The target is a ribosomal protein S18 acetylase RimI-like enzyme from Bacteroidota.

Target sequence: MINIRKADIDDVITISKLGRITFSDTFESFFNDKNDLLDYLEDIFSEKRIHDSILKAESIYWIAFYDSIPVGYAKVKLDFTSQLIIPPNTCYLDKIYVVKKFISKGIGKELHKILMQEIIALKYQRIWLSVLKENQNAINFYHKKGYQIISQYSQNIGSQKFDFFVMALNLDEKAT

Starting minibinder sequence: EEMIEVDEELLQEAVDKLTDEQKEGLKEKLKDRDAETQMERMFVIIAFFEENGLTKLLKGVVRI

The predicted pose of the binder on its target:
């Protein structure tokens, strides 16, 4: 049974662990040097960094449980926009991840559904994200939800260059 | 037309024109917004310029 709720400060240790596990599940095979991966995990998913992030009013986290086991999480950054690039009332889907063992149980779909309900209720009109070009499963997931590619960029992580798409979804203002 | 481009060289040139006080303000905004990736950093930098009335320094930085 899937249960999803907003996370709070009591979830920091769990989200730090989930972040490390799920990022490794997705990206380990793309890193040539495992030390680059380990350094990134320690930098981005440390308990201190999650602690400071979860306290920010402009960040929303969700934690997902399957039969009371924590198996995934999501993060949105509110008002992460610029008038020159992306119009106002835009959110950034920073993270949405599920532990590999629990992929195909619909948890990612439910996480996305719940975060979308929240940002629509908050009157946001657009959401955007970055996704690795090689991550075809994620790209297909977002395309199926109606996201469209609007830009691309490359970034070095450690000694290695990674290529990303930027995808966006305009939210329909019509109420159901 | 469906792709947004950010000229990173022009963006860096704009950052280089900031005063030391403005550069410190930018550092604080980057920490506050938890900017993890280069794309996130570029967005936060551009937003900083907009918020501080500095958009004239961004001429040619963003193309659609």
């Amino acid at each position: 049974m899937i249960n999803i709720r907003k996370a709070d400060i009591d979830d920091v240790i769990t989200i730090s662990k989930l972040g490390r596990i799920t990022f490794s599940d997705t990206f380990e095979s793309f890193f040539n040097d495992k030390n680059d991966l380990l350094d990134y995990l320690e930098d981005i998913f440390s308990e201190k960094r999650i602690h400071d992030s979860i306290l920010k009013a402009e960040s929303i986290y969700w934690i997902a449980f399957y039969d009371s086991i924590p198996v995934g999480y999501a993060k949105v950054k509110l008002d992460f926009t610029s008038q020159l690039i992306i119009p106002p009332n835009t959110c950034y889907l920073d993270k949405i991840y599920v532990v590999k063992k629990f992929i195909s149980k619909g948890i990612g779909k439910e996480l996305h559904k719940i975060l979308m309900q929240e940002i629509i209720a908050l009157k946001y009109q657009r959401i955007w994200l970055s996704v690795l070009k090689e991550n075809q499963n994620a790209i297909n997931f977002y395309h199926k939800k109606g996201y469209q590619i609007i830009s691309q960029y490359s970034q070095n992580i450690g000694s290695q260059k990674f290529d990303f798409f930027v995808m966006a979804l305009n939210l329909d203002e019509k109420a159901t | 037309e469906e792709m947004i481009e950010v000229d990173e060289e022009l963006l860096q040139e704009a950052v280089d024109k900031l005063t030391d006080e403005q550069k410190e303000g930018l550092k604080e905004k980057l920490k506050d917004r938890d900017a993890e990736t280069q794309m996130e950093r570029m967005f936060v930098i551009i937003a900083f310029f907009e918020e501080n009335g500095l958009t004239k320094l961004l001429k040619g930085v963003v193309r659609i």

All structures and binding outcomes described here are computed predictions, with no experimental measurements behind them.

The D34E variant shows improved predicted binding to the target. In a binder loop, Asp34 forms salt bridges with target Arg49 and Lys75 and hydrogen bonds with Ser53 and Lys77. Glutamate gives up Arg49, keeps the other partners and packs against target Ser53 and Lys56, so the same charge on a longer side chain seems to suit this basic patch. Elsewhere, binder Asp32, Thr37 and Phe43 gain contacts with target Lys56, Tyr153 and Phe80, respectively, while binder Glu40 loses a hydrogen bond to target Tyr92. This variant becomes the template, the design on which further substitutions are made.

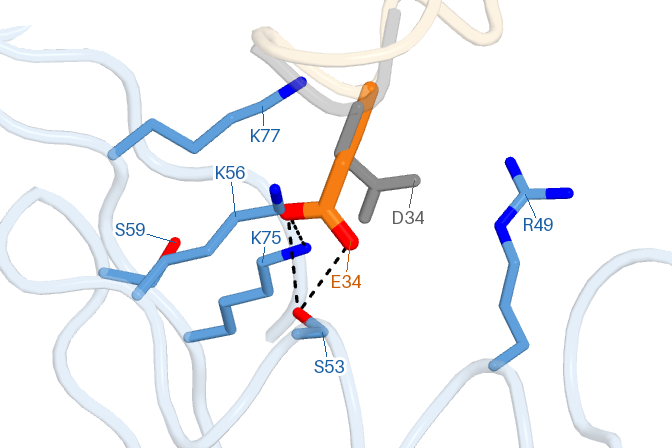
D34E near target Arg49, Ser53, Lys56 and Lys75, with the old side chain gray, the new one orange and target residues blue. Only one of the repeated predictions is pictured each time, with dashes for its possible hydrogen bonds; the text goes by what most predictions agree on, which may be fewer bonds.

T37I+F43R, compared with the template, produces far looser predicted binding. Binder Thr37 rests against target Tyr153, and Phe43, in helix 3, sits among target Phe80, Ile85, Ile86 and Trp128. The variant cannot be placed reliably on the target. Burying a charge in that hydrophobic patch is a plausible cause, although the isoleucine may also contribute.

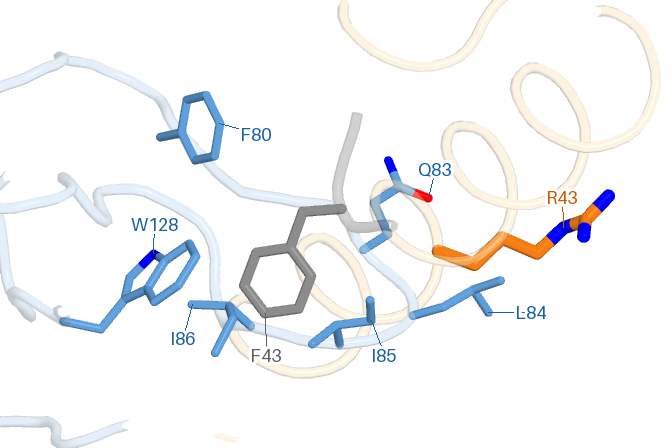
F43R overlaid on the template's pose, with target Phe80, Ile85, Ile86 and Trp128.

The T37N+Q38E+M39F variant shows essentially unchanged binding in the model. Where the binder's loop enters helix 3, Asn37 adds a hydrogen bond to target Tyr153. Binder Glu38 keeps its backbone bond to target Gln155 but loses the glutamine's packing, and Phe39 retains the methionine's contacts with target Tyr153 and Val166 but not Trp128. Gains and losses may cancel, and the template is retained.

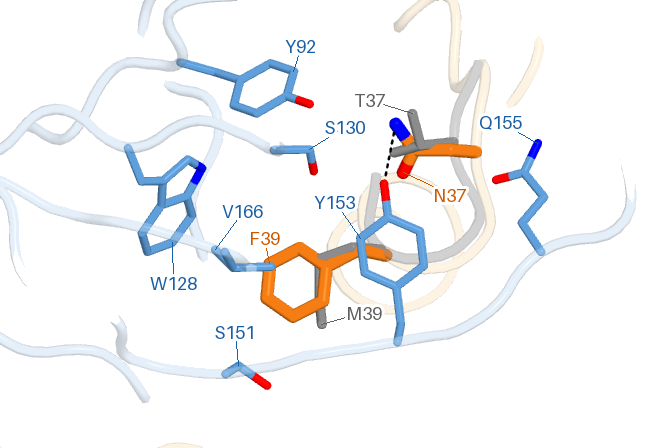
M39F and T37N with target Trp128, Tyr153 and Val166.

The predicted effect of R33H+I46A is to weaken binding. Arg33, in binder helix 2, hydrogen-bonds to the backbone of target Leu78 and Asp79 and lies against Phe80, whereas histidine keeps only a main-chain bond to target Lys77. In helix 3, Ala46 scarcely reaches target Leu84 and Ile85, which the isoleucine covers. Both shorter side chains surrender contacts, so either could account for the loss.

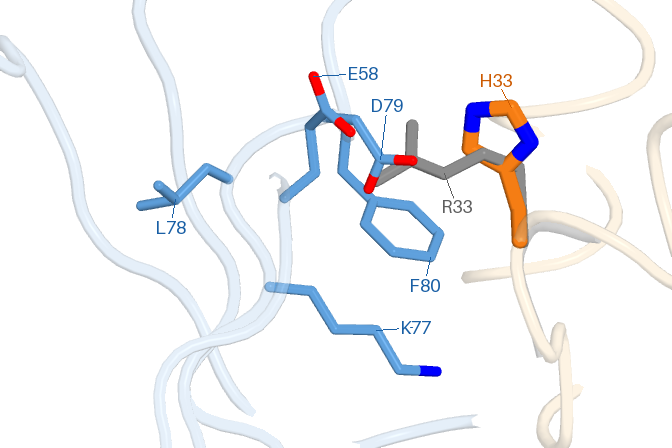
R33H with target Lys77, Leu78, Asp79 and Phe80.

A paired substitution in the binder, T37I+F43W, is predicted to weaken binding greatly. No dependable model of the complex emerges. Tryptophan is hydrophobic but may be too large for the space between target Phe80, Ile85, Ile86 and Trp128. However, T37I also accompanies F43R, so the loss of a small polar residue beside target Tyr153 could explain both results.

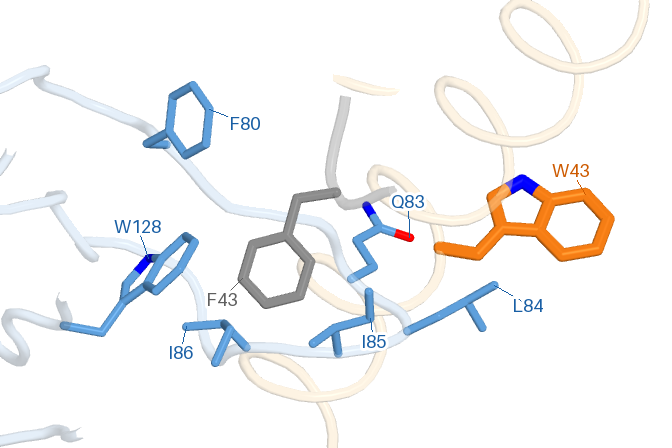
F43W overlaid on the template's pose, with target Phe80, Ile85, Ile86 and Trp128.

The E2R variant shows about the same predicted binding as the template. Near the binder's N terminus, Glu2 only grazes target Ile150, and arginine likewise just brushes Ile149 and Ile150. Charge appears to matter little at this peripheral position, and the substitution is not kept.

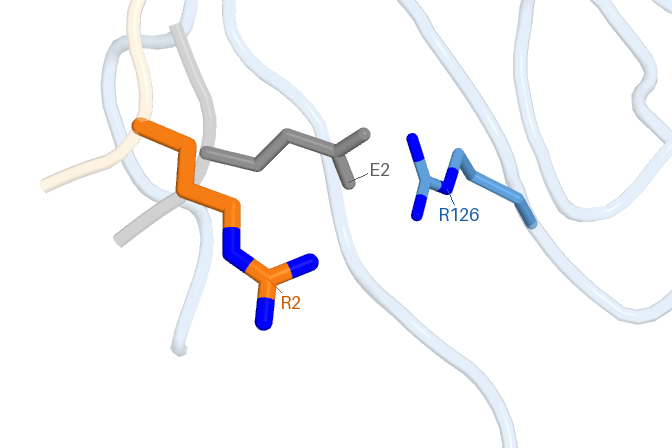
E2R with target Arg126.

Relative to the template, E34H+E36Q produces much looser computed binding. Binder Glu34 pairs with target Lys75, while its loop neighbour Glu36 pairs with target Arg49 and Lys95. The variant's position on the target is uncertain, but removing both acids probably costs more at this basic surface than is gained by easing repulsion between binder Glu36 and target Asp94.

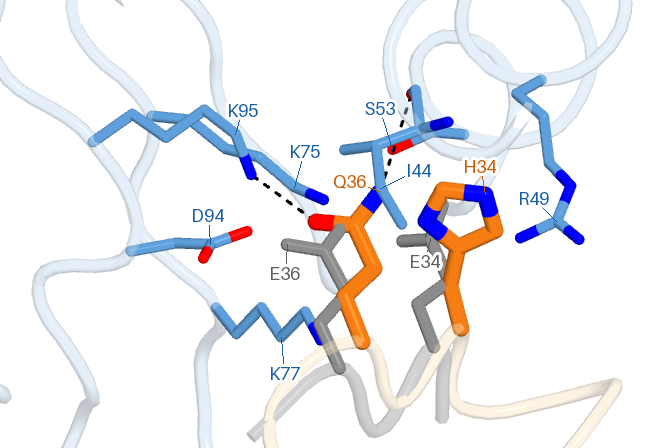
E34H+E36Q with target Arg49, Lys75, Asp94 and Lys95.

The K31E+I64R variant shows better predicted binding. At the binder's C terminus, Ile64 hardly meets target Leu84, whereas arginine donates a hydrogen bond to that residue's backbone. In helix 2, Lys31 has no stable partner, and glutamate makes only marginal contact with target Lys56, though its charge is complementary. Binder Phe43 loses its contact with target Phe80. The new hydrogen bond is the most visible gain, but its effect is not isolated. Both substitutions enter the template.

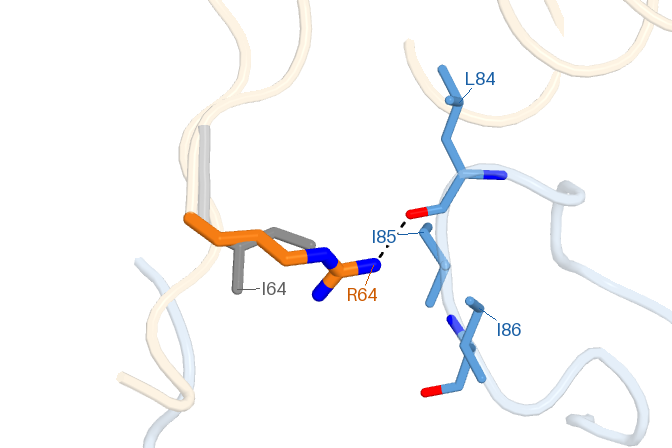
I64R with target Leu84, Ile85 and Ile86.

What Q38M+F43V+A47K does to modelled binding is strengthen it. All three positions lie in binder helix 3. Met38 preserves the glutamine's contacts with target Tyr153 and Gln155. Val43, although smaller than phenylalanine, keeps target Ile85 and Trp128 and adds Phe80 and Thr81, while Lys47 packs against target Ser82, which alanine only skims. Binder Val6 also gains contact with target Ile85. A compact hydrophobic residue at position 43 may let the helix settle more snugly, but the credit belongs to the set, which becomes the template.

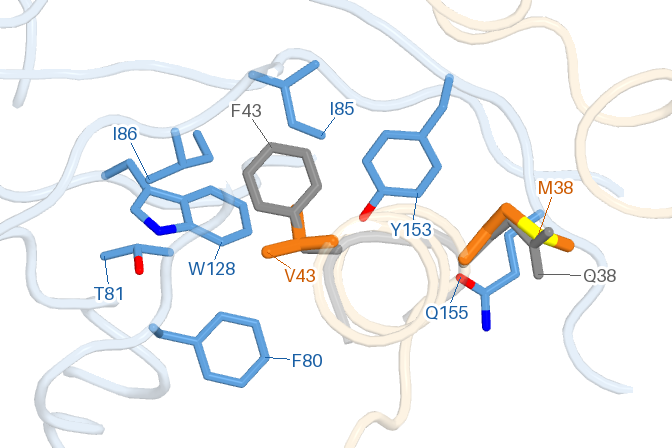
F43V and Q38M with target Phe80, Thr81, Ile85, Trp128, Tyr153 and Gln155.

The M38Y variant shows no appreciable change in predicted binding. Like methionine, tyrosine lies against target Tyr153 and bonds through its backbone to target Gln155. Its ring adds packing against Gln155 without evident benefit, which suggests a tolerant position whose main-chain bond survives different side chains. The template keeps Met38.

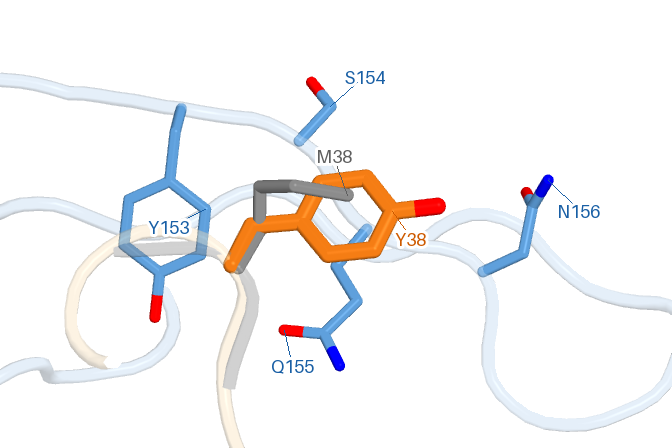
M38Y with target Tyr153 and Gln155.

R33E+R41E, set against the template, produces far looser predicted binding. Binder Arg33 here forms a salt bridge with target Glu58 as well as its bonds to the Leu78 and Asp79 backbone. Glutamate still touches target Phe80 but loses these polar interactions, as expected of an acid facing another acid and backbone carbonyls. Binder Lys47 also shifts from target Ser82 to the Asp79 backbone. Position 41 in helix 3 has no lasting contact in either form, so the contacts point to position 33, although the added negative charge at both sites may matter.

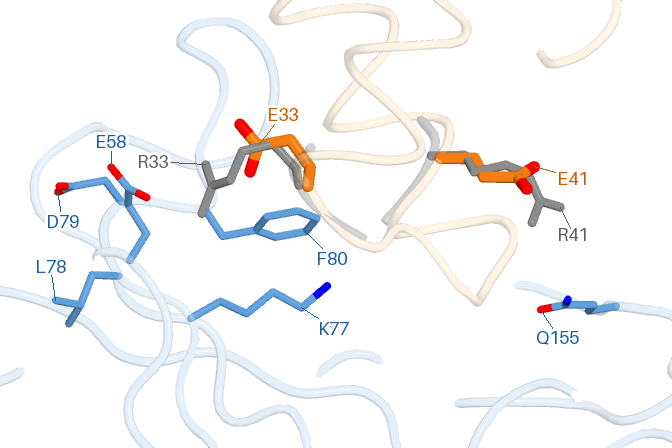
R33E+R41E with target Glu58, Leu78, Asp79 and Phe80.

The M39Q+K47N variant shows poorer computed binding. In helix 3, binder Gln39 still meets target Trp128, Tyr153 and Val166, and Asn47 still meets target Ser82, so the contacts alone do not explain the result. One possibility is that a polar amide is less well suited than methionine to that largely nonpolar pocket.

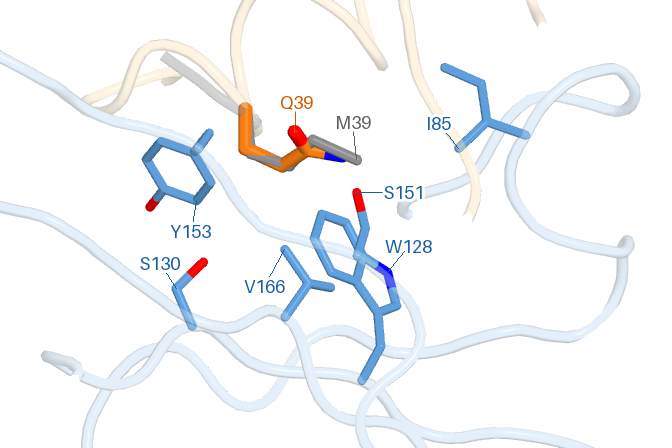
M39Q with target Trp128, Tyr153 and Val166.

The expected effect of E36Q+T37L+E40W is to weaken binding severely. In the template, binder Glu36 pairs with target Arg49, and Thr37 touches target Tyr153. Glu40, in helix 3, forms a salt bridge with target Lys77 and a hydrogen bond with Tyr92. The variant has no trustworthy bound arrangement. Losing two acids while adding bulk could disrupt the centre of the interface, but the individual effects cannot be separated.

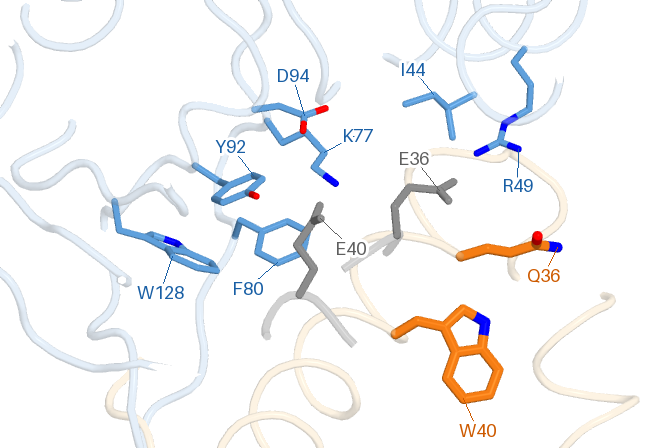
E40W and E36Q overlaid on the template's pose, with target Arg49, Lys77, Phe80 and Tyr92.

A double substitution in helix 3 and the C terminus, K47L+R64K, weakens predicted binding. Binder Leu47 largely loses the packing against target Ser82, and Lys64 does not reproduce the arginine's hydrogen bond to the target Leu84 backbone. Positive charge alone thus seems insufficient for that bond, while leucine may be a poor match for the polar surface at target Thr81 and Ser82.

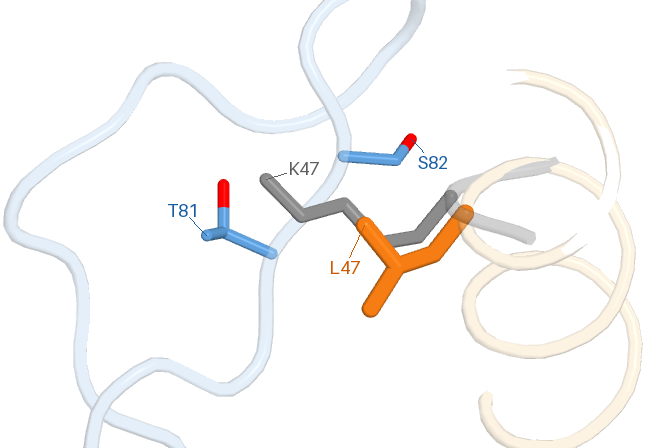
K47L with target Thr81 and Ser82.

The R33H+A35Y variant shows reduced binding in the model. Binder His33 holds none of the arginine's contacts with target Glu58 or the stretch from Lys77 to Phe80. In the adjoining loop, Tyr35 bonds through its backbone to target Arg49, while binder Glu36 exchanges its salt bridge to Arg49 for contacts with target Tyr40. These additions apparently fail to compensate. Both His33 variants fare worse, which is consistent with a need for arginine, though neither tests it alone.

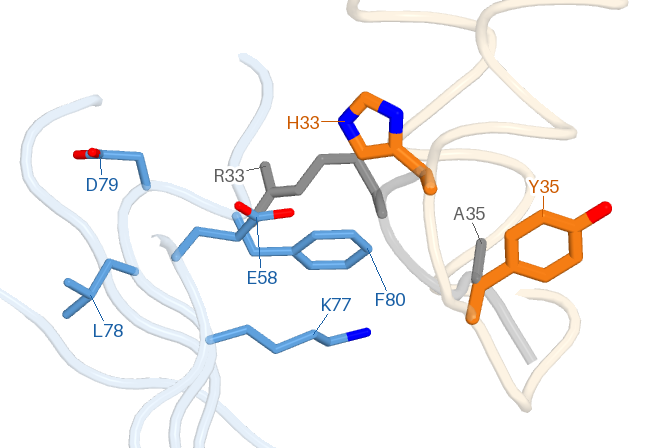
R33H+A35Y with target Glu58, Lys77, Leu78, Asp79 and Phe80.

I4F+E31Q, compared with the template, produces tighter predicted binding. In the binder's N-terminal loop, Ile4 packs against target Ile85 and makes backbone hydrogen bonds to Ile150 and Ser151. Phenylalanine preserves these and extends the packing to target Ile86, Ile150 and Ser151, while binder Met3 releases Ser151. Gln31, like glutamate, stays at the fringe of target Lys56. Fuller coverage of the hydrophobic surface by the ring is therefore the likelier explanation, and both substitutions are carried forward.

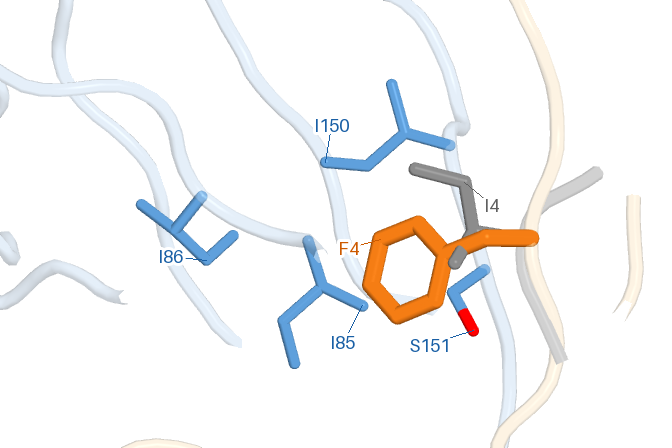
I4F with target Ile85, Ile86, Ile150 and Ser151.

The E40W+R64S variant shows much poorer predicted binding. Binder Trp40 packs against target Lys77, Phe80 and Tyr92 but lacks the glutamate's salt bridge and hydrogen bond, and Ser64 loses the bond to target Leu84. The neighbouring contacts also rearrange: binder Glu34 pairs with target Lys77, and binder Arg33 trades its bonds to target Lys77 and Leu78 for one to Arg49. Aromatic bulk seems a poor replacement for this polar network, though the C-terminal loss may share responsibility.

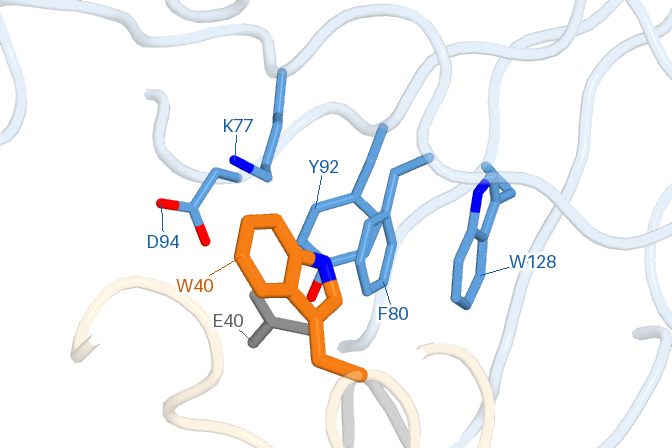
E40W with target Lys77, Phe80 and Tyr92.

The best design overall is the I4F+E31Q variant, which differs from the start by I4F+K31Q+D34E+Q38M+F43V+A47K+I64R. Its predicted binding is far better than that of the starting design, and its interface is modelled with confidence.

Final sequence: EEMFEVDEELLQEAVDKLTDEQKEGLKEKLQDREAETMMERMVVIIKFFEENGLTKLLKGVVRR

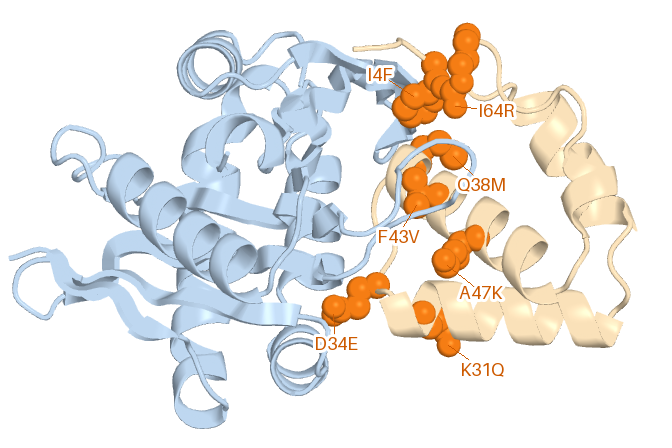
The final complex, with the target pale blue, the binder pale orange and side chains that differ from the start as orange spheres.

The predictions favor a binder that matches both the charged and the hydrophobic parts of this site. On the charged side, they favor arginine at binder position 33, reaching target Glu58 and the Leu78 and Asp79 backbone, and glutamates at 34, 36 and 40, facing target Lys75, Arg49, Lys95 and Lys77. On the hydrophobic side, they favor phenylalanine at binder position 4 against target Ile85, Ile86 and Ile150, methionine at 39 and a compact valine at 43 beside target Trp128, and isoleucine at 46 over target Leu84. Binder Lys47 and Arg64 add contacts at target Ser82 and Leu84, while positions 2 and 38 appear permissive. Only the gain from Glu34 is isolated by a single substitution; the other preferences are inferred from combinations. On that evidence, the changes to avoid are replacing binder Arg33 or Arg64, neutralizing the loop acids, trimming Ile46, and placing a branched hydrophobic residue at 37, a polar amide at 39, tryptophan at 40, or a charged or oversized side chain at 43.